User: A lone phenylalanine is the only aromatic residue at the site on this target, a cyclic nucleotide-binding domain-containing protein from the FCB group.

Target sequence: MFQRLLPRRSLEILKICRPRSFSDREVLFEFGHKSTEMHILLSGALGVNATDGTRIAELFPITSVGEMGVIAGEPRTATVVAHNRASVFDLSKIKLEVLLKKYPDIGFLIYRNVIGLLSERLNNTN

Starting minibinder: MSREEEIRAVAIGAKLLFFEIASVFGPRFGRNRDEFLEILYRGYERIAEIIDNSEELSAEDVHEKVIDLFEDLLDELEEAEEEEEE

Backbone model:
């Protein structure tokens, strides 16, 4: 059932996406700031820095970033910086909340993706 | 250039959704498989044309036009799927 609706739901997500780019060393968001959007990395790379400036992760396409703070309503837990030029989709928290009320099944897709990303980060997979 | 990178995002997003559409709808067509392939190919060409040939549009405007073309593609596929079931 869920997979049979997948293209229409993916299109609804795409409708709230806005294409954006970030230059080398440009900051996507900073630790402690309010989480108002998440990003989907489509090209380039991102660095994830701890509060002391230590590089704790590097992200490569195709992946999401900032979704935990948006979904959980928490401030940013790290600083994320572009490595070279990065192409992303931005998804507004407010627009995502509206979409999830209209289509609660999208919430399950996002939740499953978050669990998968945590497993990858713990397993240190490429 | 910012526009070039933003168009790259649009193109990648479109490719991902197009692949998903083909994967989901493909198994639903048996006797009308030729119609499915024709609809899919025509949809691909229209989307690729907008992405490649809209140099005067902002990336956001291109993205919106691509969304509209995906709406049309899904409408056509869903209609053809109903005919397959008959």
């Amino acid at each position: 059932m869920f997979q049979r609706l997948l293209p229409r739901r993916s299109l609804e997500i795409l409708k709230i996406c806005r294409p954006r780019s970030f230059s080398d060393r440009e900051v996507l968001f900073e630790f402690g700031h309010k989480s108002t959007e998440m990003h989907i990395l489509l090209s380039g790379a991102l660095g994830v820095n701890a509060t002391d400036g230590t590089r704790i992760a590097e992200l490569f396409p195709i992946t999401s970033v900032g979704e935990m703070g948006v979904i959980a309503g928490e401030p940013r837990t790290a600083t994320v910086v572009a490595h070279n030029r990065a192409s992303v989709f931005d998804l507004s928290k407010i627009k995502l909340e509206v979409l999830l009320k209209k289509y609660p099944d999208i919430g399950f897709l996002i939740y499953r993706n978050v669990i998968g990303l945590l497993s990858e980060r713990l397993n240190n997979t490429n | 250039m910012s526009r070039e990178e933003e168009i790259r995002a649009v193109a990648i997003g479109a490719k991902l959704l197009f692949f998903e559409i083909a994967s989901v709808f493909g198994p639903r067509f048996g006797r009308n498989r030729d119609e499915f392939l024709e609809i899919l190919y025509r949809g691909y060409e229209r989307i690729a044309e907008i992405i490649d040939n809209s140099e005067e549009l902002s990336a956001e405007d291109v993205h919106e036009k691509v969304i509209d073309l995906f709406e049309d593609l899904l409408d056509e596929l869903e209609e053809a799927e109903e005919e397959e079931e008959e």

How do they meet?

Reply: Every structure and effect on binding here comes from a model, with no assay behind it. That phenylalanine, target F89, lies beside P19 in the strands, under binder A9, V10 and H63. The binder's first and third helices also cover a target helix bearing P7, L11 and L14, while the third forms salt bridges with target R8 and K15.

User: True or false: E20W is predicted to cost the binder some binding.

Reply: True, predicted binding is lost. Binder E20, in the first helix, rests against target L6 and hydrogen-bonds to S10. Tryptophan trades these for contacts from target F2 to L5, and binder I21 leaves target P7. The bulky ring may disturb nearby packing. The start remains the running best.

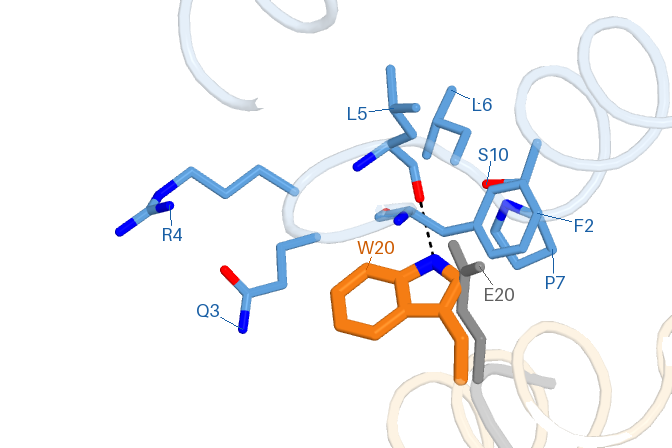
E20W, with the old side chain gray, the new one orange, and target F2 through P7 and S10 blue. These views use one predicted model apiece and draw its polar contacts as dashes; a bond that most other predictions lack is treated as absent in the text.

User: Does V10G render the binder less effective in the model?

Reply: Yes, predicted binding is far weaker. Binder V10, in the first helix, sits against target P19, which glycine only grazes. Binder A9 also loses target F89, and E5 its hydrogen bonds to target S87. Glycine probably leaves a gap and loosens the helix.

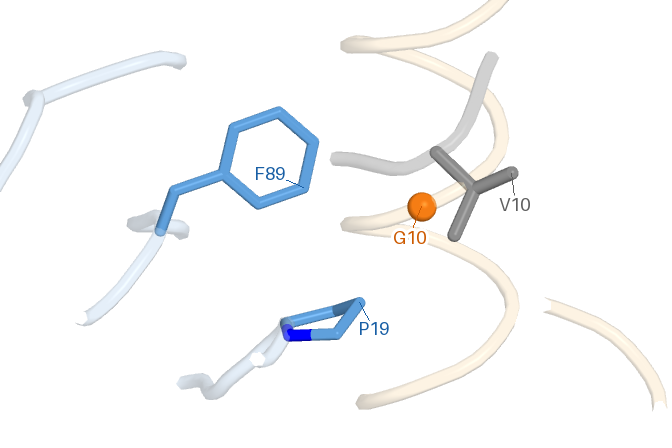
V10G with target P19 and F89.

User: Does E78K hurt predicted binding?

Reply: Yes, it hurts in the model. Binder E78, in the third helix, forms a salt bridge with target R8, whereas lysine finds no lasting partner. A positive charge likely suits that arginine poorly.

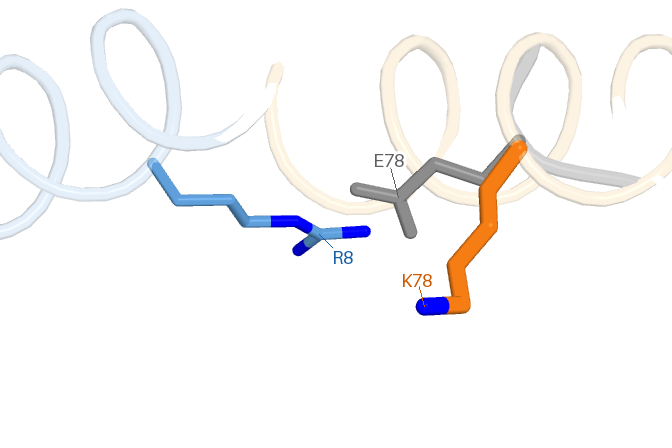
E78K with target R8.

User: Is M1S tolerated without loss of predicted affinity?

Reply: Yes, and computed affinity even improves. Methionine at the binder's tip has no stable contact, and serine only brushes target R85, so the contacts hardly explain the gain. The mutation joins the running best.

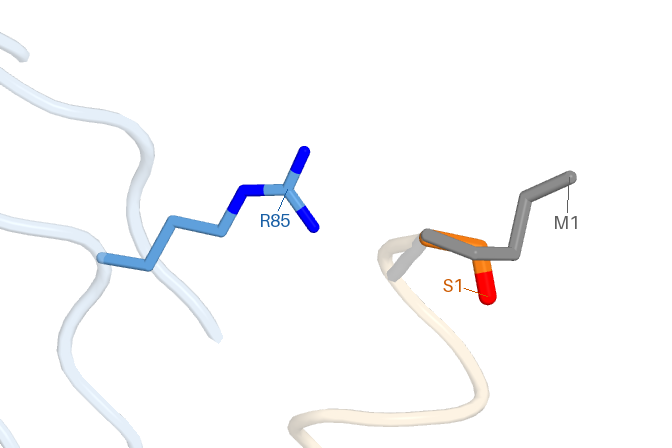
M1S with target R85.

User: Does I67V leave modelled binding unchanged?

Reply: Yes, essentially unchanged in the model. Binder I67, in the third helix, lies against target L11, L14 and K15. Valine gives up L11, perhaps cheaply because other binder residues cover it. Like any tie, this step is not carried forward.

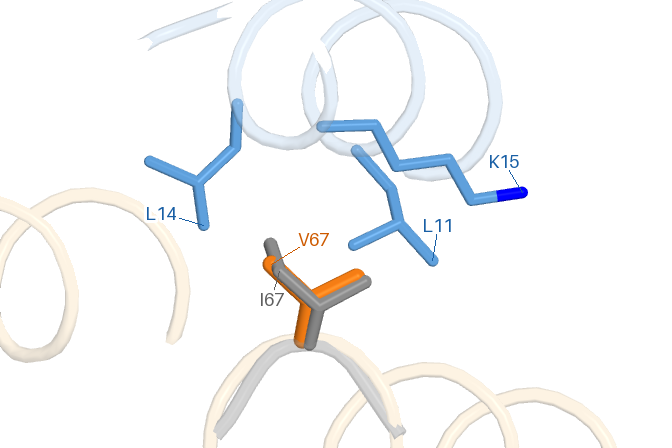
I67V with target L11, L14 and K15.

User: True or false: S2K would cost some predicted binding.

Reply: False; predicted binding is retained. In the binder's opening loop, serine and lysine alike only skim target S21.

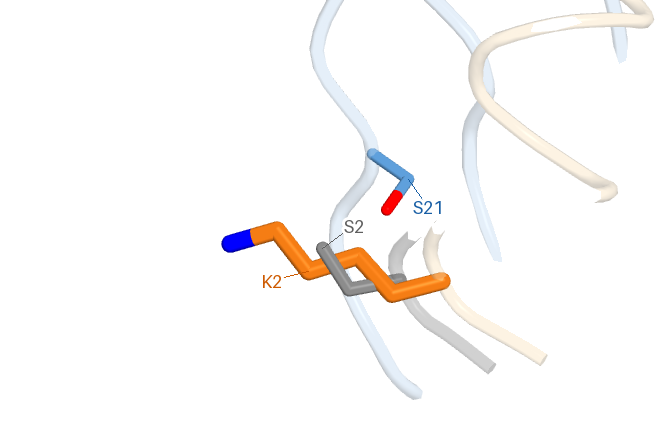
S2K with target S21.

User: Is E20Q expected to make the binder less effective?

Reply: No, it is predicted to be about equally effective. Glutamine keeps the hydrogen bond to target S10 and swaps L6 packing for bonds to the F2 and L5 backbone. Binder R28 and E81 lose target R4, so gains and losses may cancel.

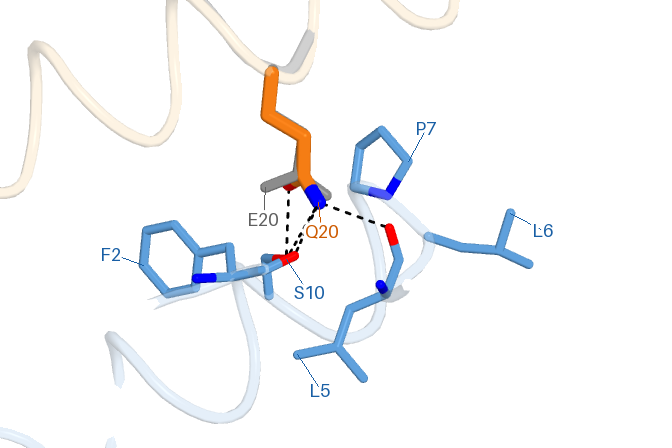
E20Q with target F2, L5, L6 and S10.

User: Does E5Q hurt computed binding?

Reply: No, computed binding is essentially unchanged. Early in the binder's first helix, glutamine reproduces glutamate's packing against target S21 and R85 and its hydrogen bonds to S87. The charge appears dispensable.

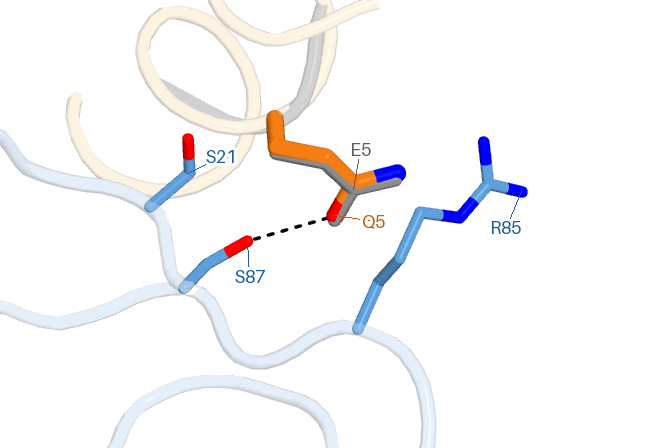
E5Q with target S21, R85 and S87.

User: Is E20K tolerated without loss of modelled affinity?

Reply: Yes, with predicted affinity about the same. Lysine leaves target L6 for L5 and P7 but still hydrogen-bonds to S10, while binder R28 and E81 lose target R4. Glutamate, glutamine and lysine share the S10 bond that tryptophan lacks, suggesting it matters more than charge.

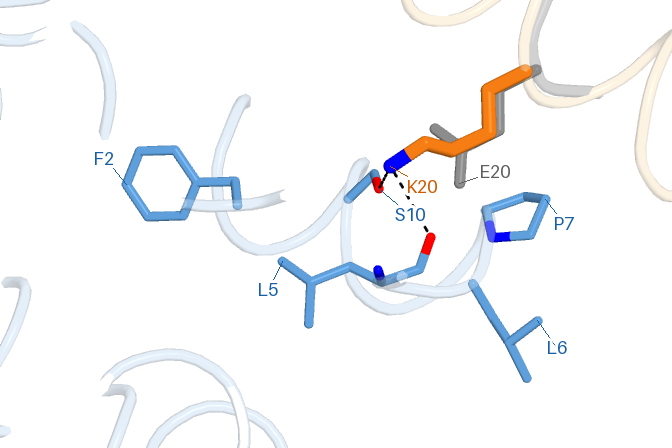
E20K with target L5, L6, P7 and S10.

User: Does S2T leave predicted binding unchanged?

Reply: Yes, the prediction barely moves. Threonine grazes target S21 as serine does, and also R85, apparently too lightly to matter.

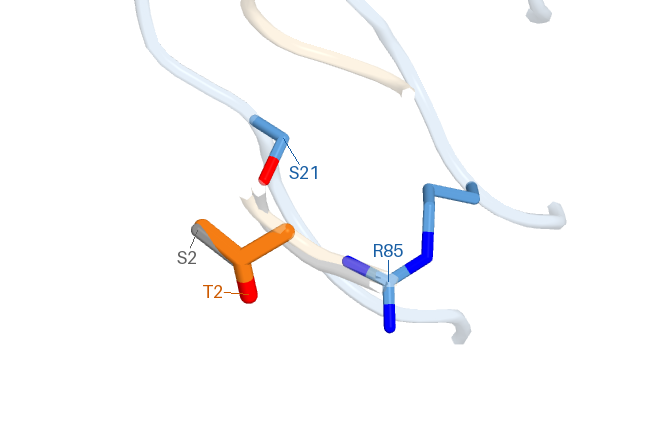
S2T with target S21 and R85.

User: True or false: L17D would cost binding in the model.

Reply: True, and the predicted loss is large. Binder L17, midway along the first helix, nestles against target L11, whereas aspartate contacts L14 instead. Burying a carboxylate among leucines probably strips away its water without supplying a polar partner.

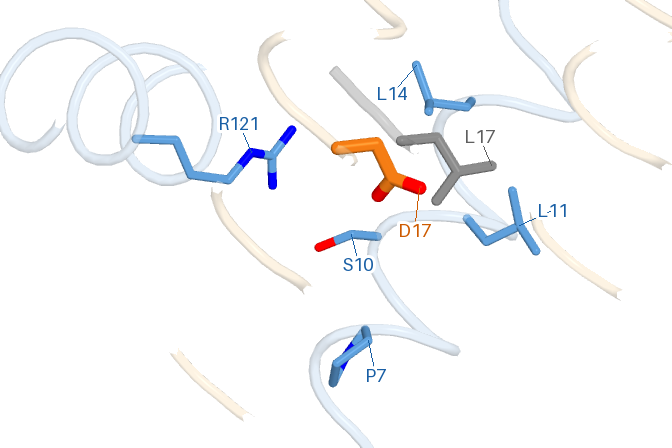
L17D with target P7, S10, L11, L14 and R121.

User: Is E5G predicted to render the binder less effective?

Reply: No, more effective in the model. Glycine sheds the side-chain contacts with target S21, R85 and S87 but keeps the backbone hydrogen bond to S87. Binder S1 and S2 gain hydrogen bonds to target S21, and binder A9 reaches target P19. Removing the side chain may let this end settle closer. The running best now carries M1S and E5G.

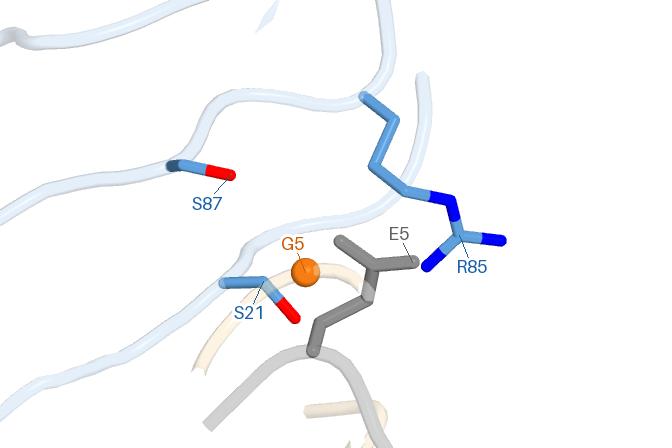
E5G with target S21, R85 and S87.

User: Does F19N hurt modelled binding?

Reply: No, modelled binding stays about level. Neither residue at this first-helix position holds a steady contact with the target, which may be why the ring is expendable.

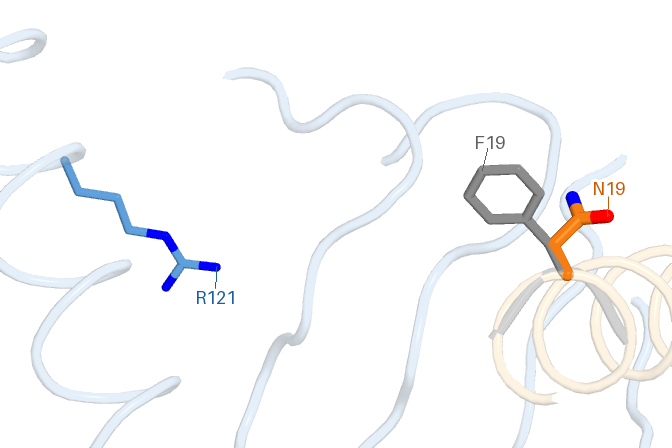
F19N with target R121.

User: Is E78Q tolerated without loss of computed affinity?

Reply: Yes, computed affinity is about the same. The salt bridge to target R8 becomes a hydrogen bond. Taken with E78K, this suggests that a neutral partner serves the arginine well enough, while a positive one does not.

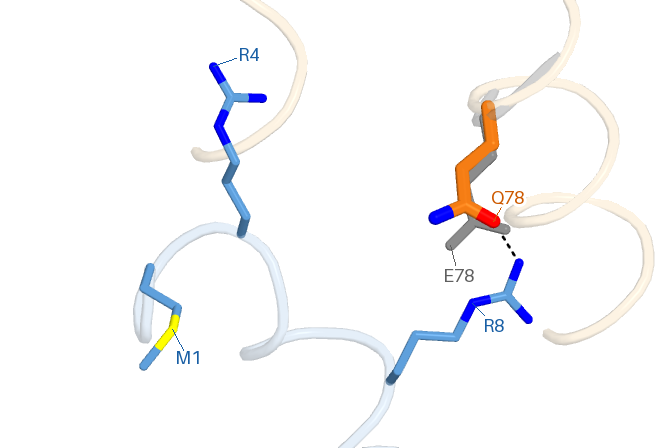
E78Q with target M1, R4 and R8.

User: Does S2N leave expected binding unchanged?

Reply: Yes, effectively unchanged in the model. Binder S2 now hydrogen-bonds to target S21 and R85. Asparagine merely brushes them, and binder S1 loses its bond to the target S21 backbone. The contacts do not explain why this costs so little.

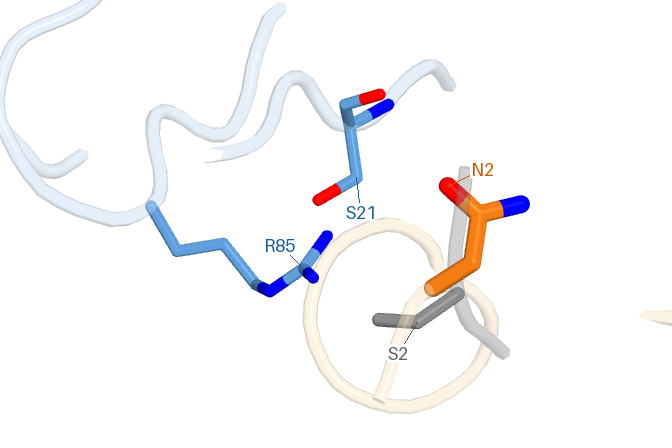
S2N with target S21 and R85.

User: True or false: L16Y would cost some computed binding.

Reply: False; computed binding is retained. Tyrosine leans on target I62 from the first helix just as leucine does, and binder S1 adds a hydrogen bond to target S21. There seems to be room for a ring, but no reward.

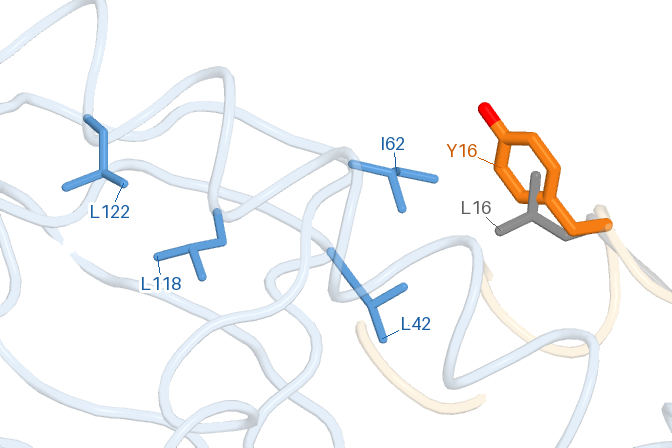
L16Y with target L42, I62, L118 and L122.

User: Does R28K make the binder less effective in the model?

Reply: No, it is predicted to do about as well. Binder R28, late in the first helix, lies against the likewise positive target R4. Lysine scarcely reaches it, and binder E60 picks up target R18. Reduced repulsion may offset the lost packing.

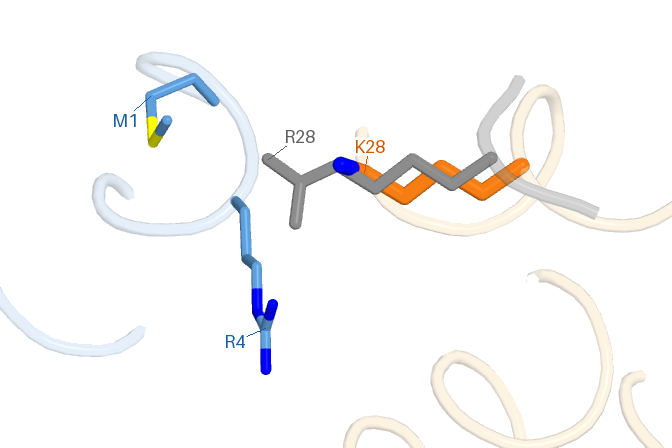
R28K with target M1 and R4.

User: Does E85D hurt predicted binding?

Reply: No, predicted binding holds. Binder E85, in the tail, only grazes target R4, so the shorter aspartate presumably gives up little by losing touch.

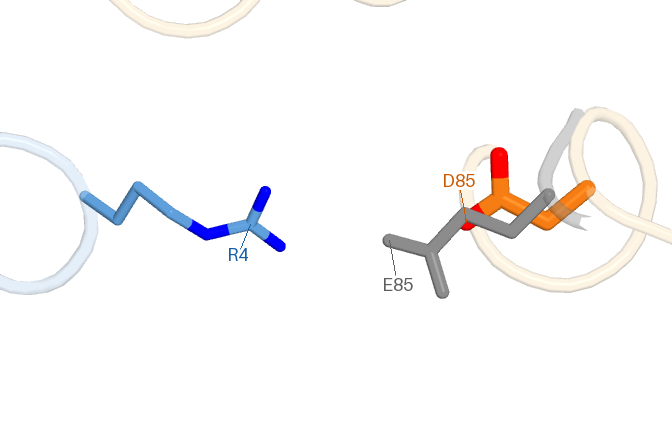
E85D with target R4.

User: Which design is best overall?

Reply: The one carrying M1S and E5G, which is predicted to bind better than the start and has a confidently modelled interface.

Final sequence: SSREGEIRAVAIGAKLLFFEIASVFGPRFGRNRDEFLEILYRGYERIAEIIDNSEELSAEDVHEKVIDLFEDLLDELEEAEEEEEE

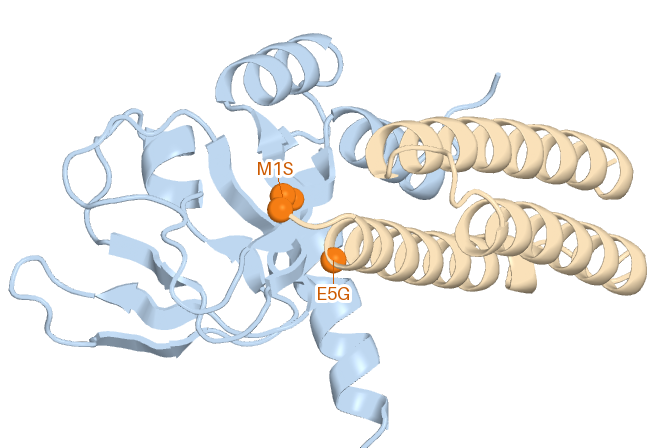
The final complex, with the target pale blue, the binder pale orange, and the changes M1S and E5G marked by orange spheres.

User: What does this target want from a binder?

Reply: The predictions favor a hydrophobic centre, with binder V10 against target P19 and binder L17 against target L11. Binder A9, H63, F70 and L74 also line the interface, though no step tests them. Valine serves as well as isoleucine at binder position 67, and tyrosine as well as leucine at 16.

Around that centre, they favor a polar side chain at binder position 20 that can hydrogen-bond to target S10, and an acid or amide at 78 for target R8. Near target S21 and S87, they prefer serine at binder position 1 and glycine at 5. Binder positions 2, 19, 28 and 85 accept the mutations tried.

They argue against removing the side chain at binder position 10, placing an acid at 17, crowding 20 with tryptophan, or facing target R8 with a positive charge.